# Substitutions in an antibody Fv against Sel1

The surface that this antibody Fv covers on Sel1, a bacterial protein, is made of short strands and the loops around them. It mixes charged and polar side chains with prolines, alanines and exposed backbone. All structures and outcomes described here are computed predictions, and none comes from an experiment.

Target sequence: MRVRNQSLLKEEHTMRTRKPIGTTARTGEICPDSGVWQPIGYSTTAPIAEGNRMPPYDGKAVTWKLIQYA

Starting design: VH: QVQLKESGPGLVAPSQSLSITCTVSGFSLTSYNVNWVRQPPGKGLEWLGMIFTRGRTTYNSALKSRLSISKDNSKSQVFLKMNSLHTDDTARYYCARELDNAFDYWGQGTTLTVSS VL: DIQMTQSPASLSASVGETVTITCRASGNIIGLLAWYQQKQGKSPQLLVYYASSLADGVPSRFSGSGSGTQYSLKINSLQPEDFGSYYCQHGYSFSTTFGGGTKLEIK

Predicted structure:
């Protein structure tokens, strides 16, 4: 069947495509891929699952970098 | 209207297996992780495991050998299976949606009693 | 695995009082902590996420605070509907844990 709805297309895309290591996301943005993330400028890391909003770091907005896949 | 609803057998004999279905509505299982939590009567909450949007699972390490979580995205259902039941597995079983590293919506729970 | 130590296990207080419940994590959870309220016979309800962010519809008399390994839930001016059980939960792994709970009872 040639027709795909957006839900099926999103699911297939998610299953087939991981964001590259080094991908960034700011506090408040949707986490694009499950993995271990690191705030830029810090040595701390956190495991964050796709679908969650990227958290603050100690109450402050930060940029997170994907360093390892989940 | 985000909703989750657990459905299970109610009463099961020791050594048998549990199967509980969580049916969700108002959100897609491809967009949110779902977690399973149980609560024995009069006791606290115990996390059991979760299923990621892409189908990977993680489990409470103490229970991992007996647990299996799966889902059917097209049916909006998440499944919990637990083998080799003991009377200590008597509890209310919940499924919950994950957002912001927390569980923002919970089902009403379904009670499992493990008794001969 | 990160363990959550919640205290006190039970607490008696009167309407109008201010109470504080605490959680200690066995390792740094960098503010990835949630608080839940559970009334007798009901499902848990999210109160706080990210240590200090109130969930939608939660009264402002609830507040969360803390960082690192130490976190608190404060309830100002207790109301009759605030009595019940409270749980913390860390979100700092794909394998999460709840605190042991605090039963808040009317004095």
């Amino acid at each position: 069947m040639r027709v795909r709805n957006q839900s099926l297309l999103k699911e297939e895309h998610t299953m087939r495509t991981r964001k590259p290591i080094g991908t960034t996301a700011r506090t408040g943005e949707i986490c694009p891929d499950s993995g271990v993330w690191q705030p830029i400028g810090y040595s701390t890391t956190a495991p964050i699952a796709e679908g969650n909003r990227m958290p603050p770091y100690d109450g402050k907005a930060v940029t997170w970098k994907l360093i390892q896949y989940a | 209207q985000v909703q989750l609803k657990e459905s299970g057998p109610g009463l099961v004999a020791p050594s048998q297996s549990l199967s509980i279905t969580c049916t969700v509505s108002g959100f897609s299982l491809t967009s949110y992780n779902v977690n399973w939590v149980r609560q024995p009567p009069g006791k606290g909450l115990e996390w059991l495991g979760m299923i990621f949007t892409r189908g990977r699972t993680t489990y409470n390490s103490a229970l991992k050998s007996r647990l299996s979580i799966s889902k059917d995205n097209s049916k909006s259902q998440v499944f919990l299976k637990m083998n080799s039941l003991h009377t200590d597995d008597t509890a209310r079983y919940y499924c919950a949606r994950e957002l912001d590293n927390a569980f923002d919506y919970w089902g009403q729970g379904t009670t499992l009693t493990v008794s001969s | 695995d990160i363990q959550m130590t919640q205290s006190p296990a039970s607490l008696s207080a009167s309407v109008g009082e201010t109470v504080t419940i605490t959680c200690r994590a066995s390792g740094n959870i960098i503010g990835l902590l949630a608080w839940y309220q559970q009334k007798q016979g009901k499902s848990p309800q999210l109160l706080v996420y990210y240590a200090s962010s109130l969930a939608d519809g939660v009264p402002s008399r609830f507040s969360g605070s803390g960082s690192g390994t130490q976190y608190s839930l404060k309830i100002n001016s207790l109301q009759p509907e605030d009595f019940g059980s409270y749980y913390c939960q860390h979100g700092y792994s794909f394998s999460t844990t709840f605190g042991g709970g605090t039963k808040l009872e009317i004095k």

Binder residues carry the label VH (heavy chain) or VL (light chain), and residues without a chain label belong to Sel1. Numbering runs sequentially along each chain rather than following an antibody scheme. Each variant is built on and compared with the working design, the best one so far.

## VH R54N

On this prediction, VH R54N would make binding weaker. In CDR-H2, VH Arg54 forms a salt bridge with the target's Asp33, hydrogen bonds to the backbone of Thr17 and lies against Arg18 despite their shared positive charge. Asparagine keeps no stable contact, probably because it lacks both the reach and the charge. The starting design remains the working design.

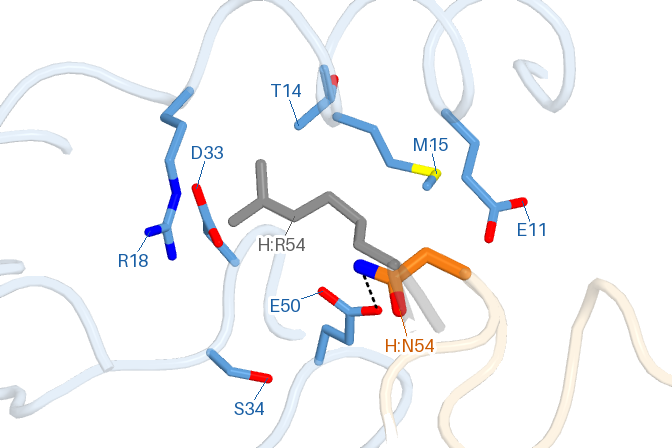
VH R54N near Sel1 Arg18, Asp33 and Glu50, with the old side chain in gray, the new one in orange and target residues in blue. In every panel, a dashed line is a polar contact in that particular model; the text counts only contacts that most of the models share.

## VH R54Y/VL I30W

After VH R54Y/VL I30W, the predicted affinity for the target is far lower. Tyrosine cannot reproduce the arginine's salt bridge to Asp33, and tryptophan adds bulk in CDR-L1, where VL Ile30 rests against Tyr57. The variant cannot be placed reliably on Sel1, so its contacts are unknown and the loss cannot be assigned to either substitution. Neither is kept.

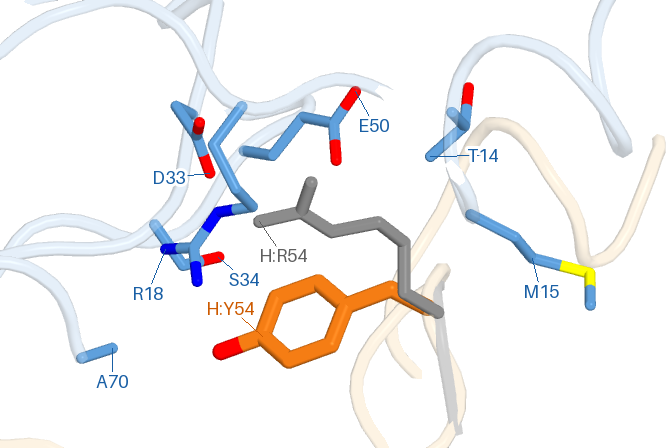
VH R54Y, with the variant laid onto the earlier design's pose, near Sel1 Arg18, Asp33 and Glu50.

## VL L32W

Following VL L32W, the target is expected to be bound less well than by the working design. VL Leu32, in CDR-L1, touches Pro55. With tryptophan, the Fv adopts a different pose, in which the new residue meets Arg26, Ala61 and Val62 and hydrogen bonds to Thr63. The large ring may not fit the original site, and new contacts elsewhere need not add up to a better interface. Leucine stays.

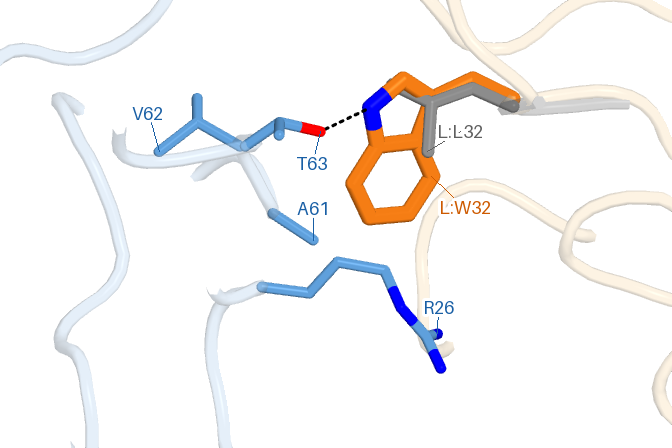
VL L32W, with the old binder laid onto the new pose, beside Sel1 Arg26, Ala61, Val62 and Thr63.

## VH F52N/VL I30R

With VH F52N/VL I30R in place, the Fv is predicted to bind the target far more loosely. In the working design, VH Phe52 of CDR-H2 covers Ser34 and Ala49, while VL Ile30 meets Tyr57. Both substitutions replace a nonpolar side chain with one that is costly to remove from water. That may explain the loss, but no dependable pose emerges and the effects cannot be separated. Both are discarded.

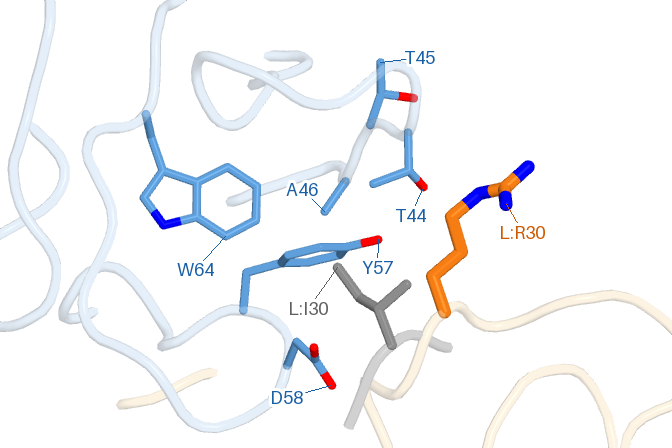
VL I30R near Sel1 Tyr57, Asp58 and Trp64.

## VL Y50W

The VL Y50W mutant should, as modelled, bind the target more avidly than the working design. VL Tyr50, in CDR-L2, hydrogen bonds to the backbone of Arg53 and lies against Pro55 and Pro56. Tryptophan gives up that bond but spreads across Arg53, Met54 and both prolines. Proline rings pair well with aromatic faces, and the broader indole seems to more than repay the lost bond. VL Y50W enters the working design.

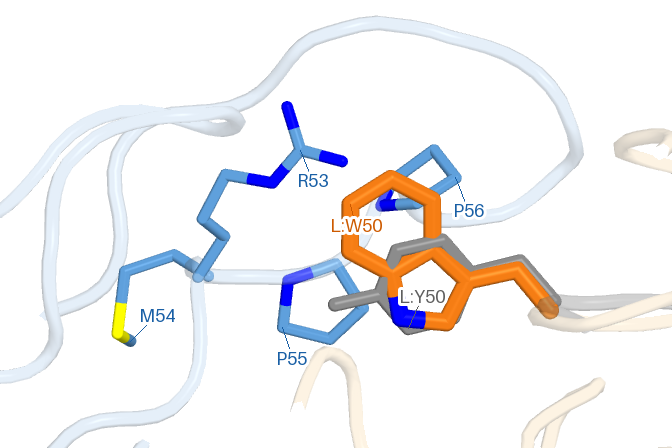
VL Y50W beside Sel1 Arg53, Met54, Pro55 and Pro56.

## VL Y92E

When VL Y92E is introduced, the modelled complex is far weaker. VL Tyr92, in CDR-L3, hydrogen bonds to the backbone of Thr45 and sits against Ala46 and Pro47. Glutamate retains only the contact with Pro47. The pose shifts, and although VL Ile30 gains Trp64, VL Phe94 loses Ile48 and Ala49. A carboxylate appears to be a poor replacement for a ring on this nonpolar strand, and tyrosine is retained.

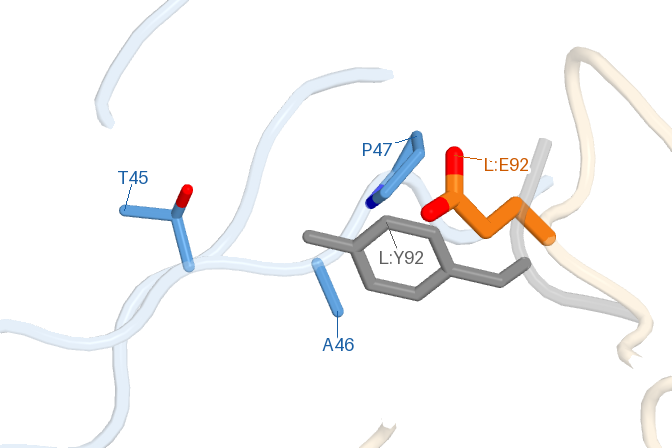
VL Y92E beside Sel1 Thr45, Ala46 and Pro47.

## VH N33F

On this prediction, VH N33F would make binding much weaker. VH Asn33, in CDR-H1, hydrogen bonds to the backbone of Glu50. Phenylalanine cannot make that bond and instead meets Ser34, Ile48 and Ala49 in a shifted pose. VH Phe52 leaves Ser34 and Glu50 for Ala70, and VH Thr53 exchanges its backbone hydrogen bond to Glu50 for a bond to Ser34. The new ring seems to displace neighbours that are already well seated, and it is not kept.

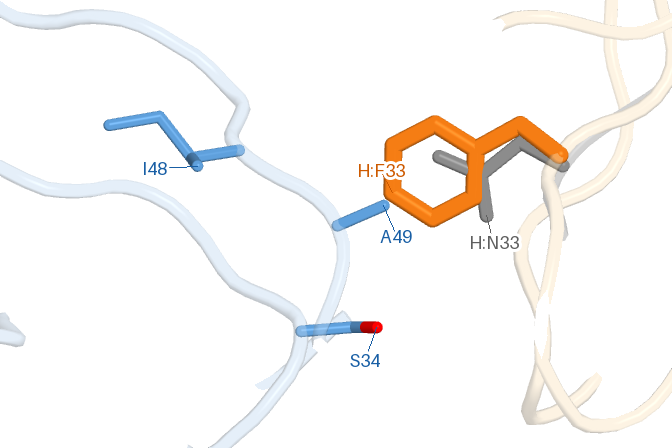
VH N33F, with the old binder laid onto the new pose, beside Sel1 Ser34, Ile48 and Ala49.

## VH E98M

After VH E98M, the computed affinity is about the same. VH Glu98, in CDR-H3, both touches Asn52 and hydrogen bonds to it, whereas methionine only touches it. Elsewhere, VH Phe52 gains contact with Ala49 and VH Asn101 settles against Asn52, while VH Arg56 loses its packing against Ala70. These changes may roughly cancel. The working design keeps glutamate.

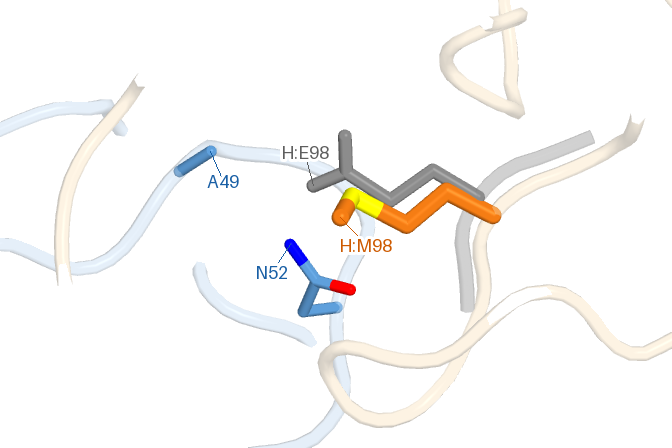
VH E98M near Sel1 Ala49 and Asn52.

## VH L99R/D100S

Following VH L99R/D100S, the target is predicted to be bound better than by the working design. In CDR-H3, VH Leu99 only grazes Gly51, Asn52 and Arg53. Arginine hydrogen bonds to the backbone of Gly51 and lies along Arg53, although this brings like charges together. VH Ser100 loses the aspartate's salt bridge to Arg53 but preserves the bond from its own backbone to Asn52.

An exposed salt bridge often contributes little, since both partners interact well with water, which may be why this one can be spared. The variant does not show which substitution supplies the gain. Both are carried forward.

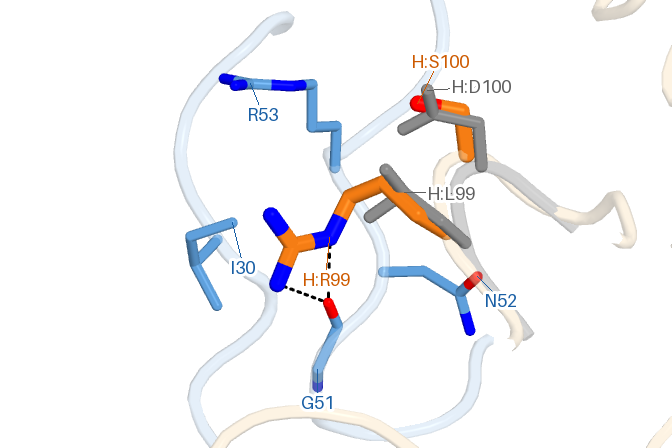
VH L99R/D100S beside Sel1 Gly51, Asn52 and Arg53.

## VH R54Y

With VH R54Y alone, the Fv is expected to bind the target more loosely. In the working design, VH Arg54 pairs with Asp33, hydrogen bonds to the backbones of Thr17 and Pro32, and contacts Glu50. Tyrosine merely brushes Thr14, Arg16 and Glu50. Since a small amide and a large aromatic both fall short here, the site probably calls for a long, positively charged hydrogen bond donor. Arginine stays.

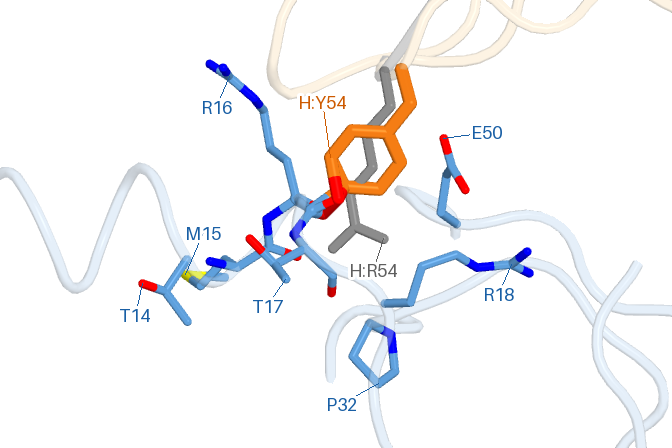
VH R54Y near Sel1 Arg16, Thr17, Pro32 and Glu50.

## VH N33A/VL W50Y

The VH N33A/VL W50Y mutant should, by prediction, bind less avidly than the working design. VH Ala33 loses the hydrogen bond to the backbone of Glu50, and VH Phe52 and VH Thr53 also lose contacts with that residue. VL Tyr50 regains its bond to the backbone of Arg53 and still touches Arg53 through Pro56, so its contacts reveal no obvious cost. The earlier preference for tryptophan nevertheless suggests that both substitutions could contribute. Neither is adopted.

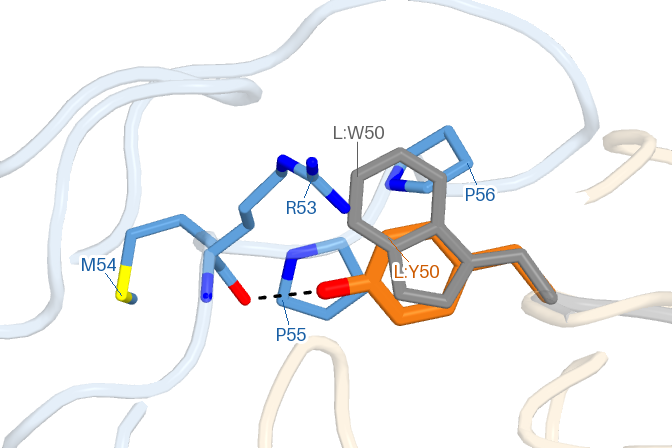
VL W50Y beside Sel1 Arg53, Met54, Pro55 and Pro56.

## VH S100D/VL W50Y

When VH S100D/VL W50Y is introduced, the predicted complex is weaker. VH Asp100 restores the salt bridge to Arg53, and both new residues hydrogen bond to that arginine's backbone. However, the packing of VL Tyr50 extends only to Pro55 and Pro56. The pose also shifts, and VH Asn33, VH Phe52 and VH Thr53 each lose a contact with Glu50. Extra polar bonds around Arg53 apparently do not offset these losses, and the working design is unchanged.

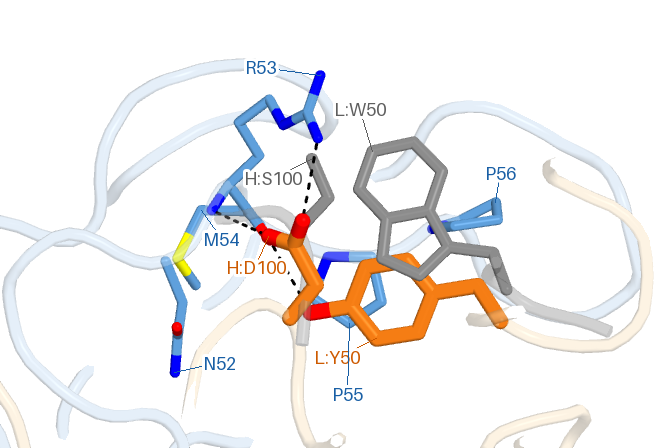
VH S100D/VL W50Y beside the Sel1 segment from Asn52 to Pro56.

## VH N101Q

On this prediction, VH N101Q would make binding stronger. VH Asn101, in CDR-H3, hydrogen bonds to Asn52 through its own backbone. Glutamine keeps this bond, rests against Asn52 and adds a hydrogen bond to the backbone of Arg53. The extra methylene probably carries the same amide chemistry just far enough to reach a new partner. VH N101Q joins the working design.

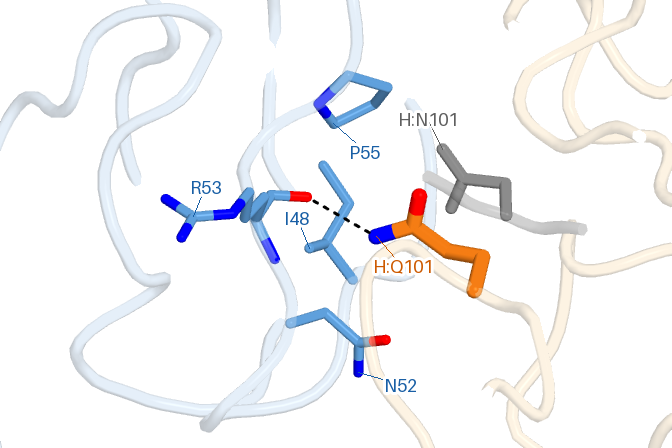
VH N101Q near Sel1 Ile48, Asn52, Arg53 and Pro55.

## VL Y92V

After VL Y92V, the computed affinity is far lower. Valine loses the tyrosine's contacts with Thr45 and Ala46 and scarcely reaches Pro47. The pose shifts, giving CDR-L1 backbone hydrogen bonds to Asp58 while VH Arg99 loses Gly51 and Arg53. A nonpolar replacement thus suffers much as glutamate does, which points to the missing ring and hydroxyl as the likely common cause. Tyrosine stays.

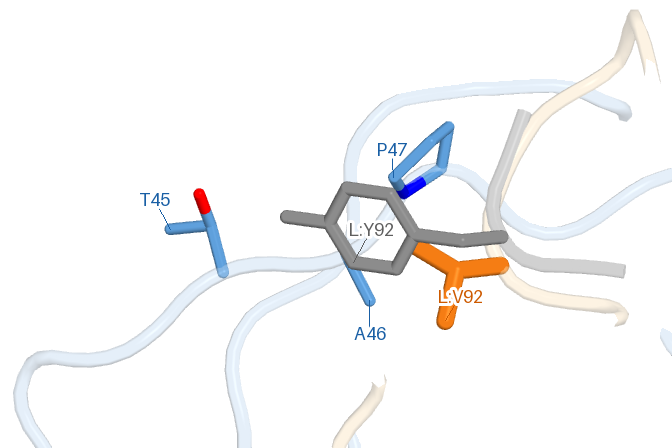
VL Y92V beside Sel1 Thr45, Ala46 and Pro47.

## VH R99L

Following VH R99L, the target is expected to be bound about as well as by the working design. Leucine gives up the hydrogen bond to Gly51, but it lies against Asn52 and Arg53 and removes a close pair of positive charges. This hints that VH D100S matters in the earlier paired gain, although it is never tested alone and VH Gln101 has since changed the setting. VH Arg99 is retained.

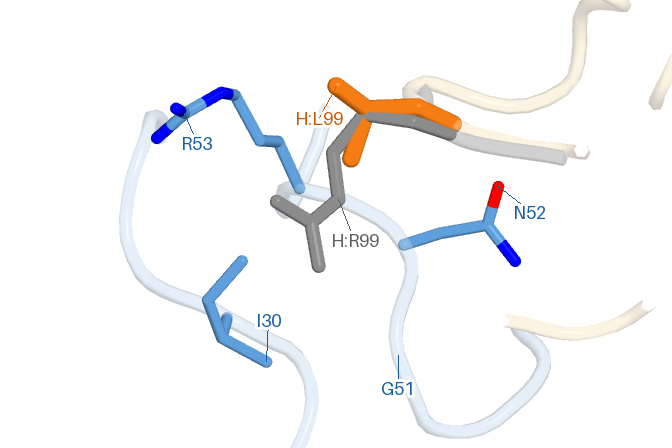
VH R99L beside Sel1 Gly51, Asn52 and Arg53.

## The design with VH L99R/D100S/N101Q and VL Y50W

The best design overall carries VH L99R/D100S/N101Q and VL Y50W. It is predicted to bind far better than the starting design, and its interface is modelled with confidence.

Final design: VH: QVQLKESGPGLVAPSQSLSITCTVSGFSLTSYNVNWVRQPPGKGLEWLGMIFTRGRTTYNSALKSRLSISKDNSKSQVFLKMNSLHTDDTARYYCARERSQAFDYWGQGTTLTVSS VL: DIQMTQSPASLSASVGETVTITCRASGNIIGLLAWYQQKQGKSPQLLVYWASSLADGVPSRFSGSGSGTQYSLKINSLQPEDFGSYYCQHGYSFSTTFGGGTKLEIK

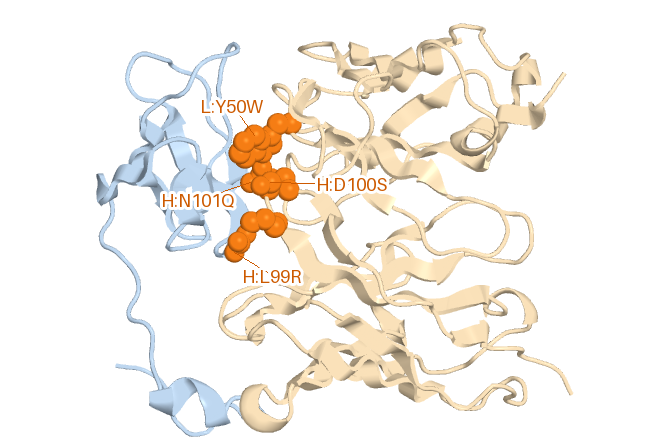
The whole final complex, with Sel1 in pale blue, the Fv in pale orange and the side chains that differ from the start as orange spheres.

## What Sel1 wants from a binder

In VL, the predictions favor aromatic side chains over the target's prolines and nonpolar strand. VL Trp50 covers Arg53 through Pro56, and VL Tyr92 spans Thr45 through Pro47. VL Phe94 lies across Pro47 through Ala49, though it is never varied. Beside these rings, the aliphatic VL Ile30 and VL Leu32 meet Tyr57 and Pro55.

In VH, they favor polar side chains of suitable length, often bonded to target backbone: VH Arg54 at Thr17 and the Asp33 carboxylate, VH Asn33 at Glu50, and VH Gln101 at Asn52 and Arg53. VH Phe52 adds nonpolar cover over Ser34 and Ala49. There is more freedom at VH position 98, which accepts glutamate or methionine, and VH position 99, which accepts arginine or leucine. Serine serves at VH position 100 without a salt bridge.

The predictions disfavor large rings at VH position 33 and VL position 32, neutral replacements for VH Arg54, and smaller, nonaromatic replacements for VL Tyr92. Every variant that moves the pose is predicted to bind less well, even when it gains new contacts. The favored substitutions extend contact along Gly51 through Pro56 while leaving the Fv where it sits.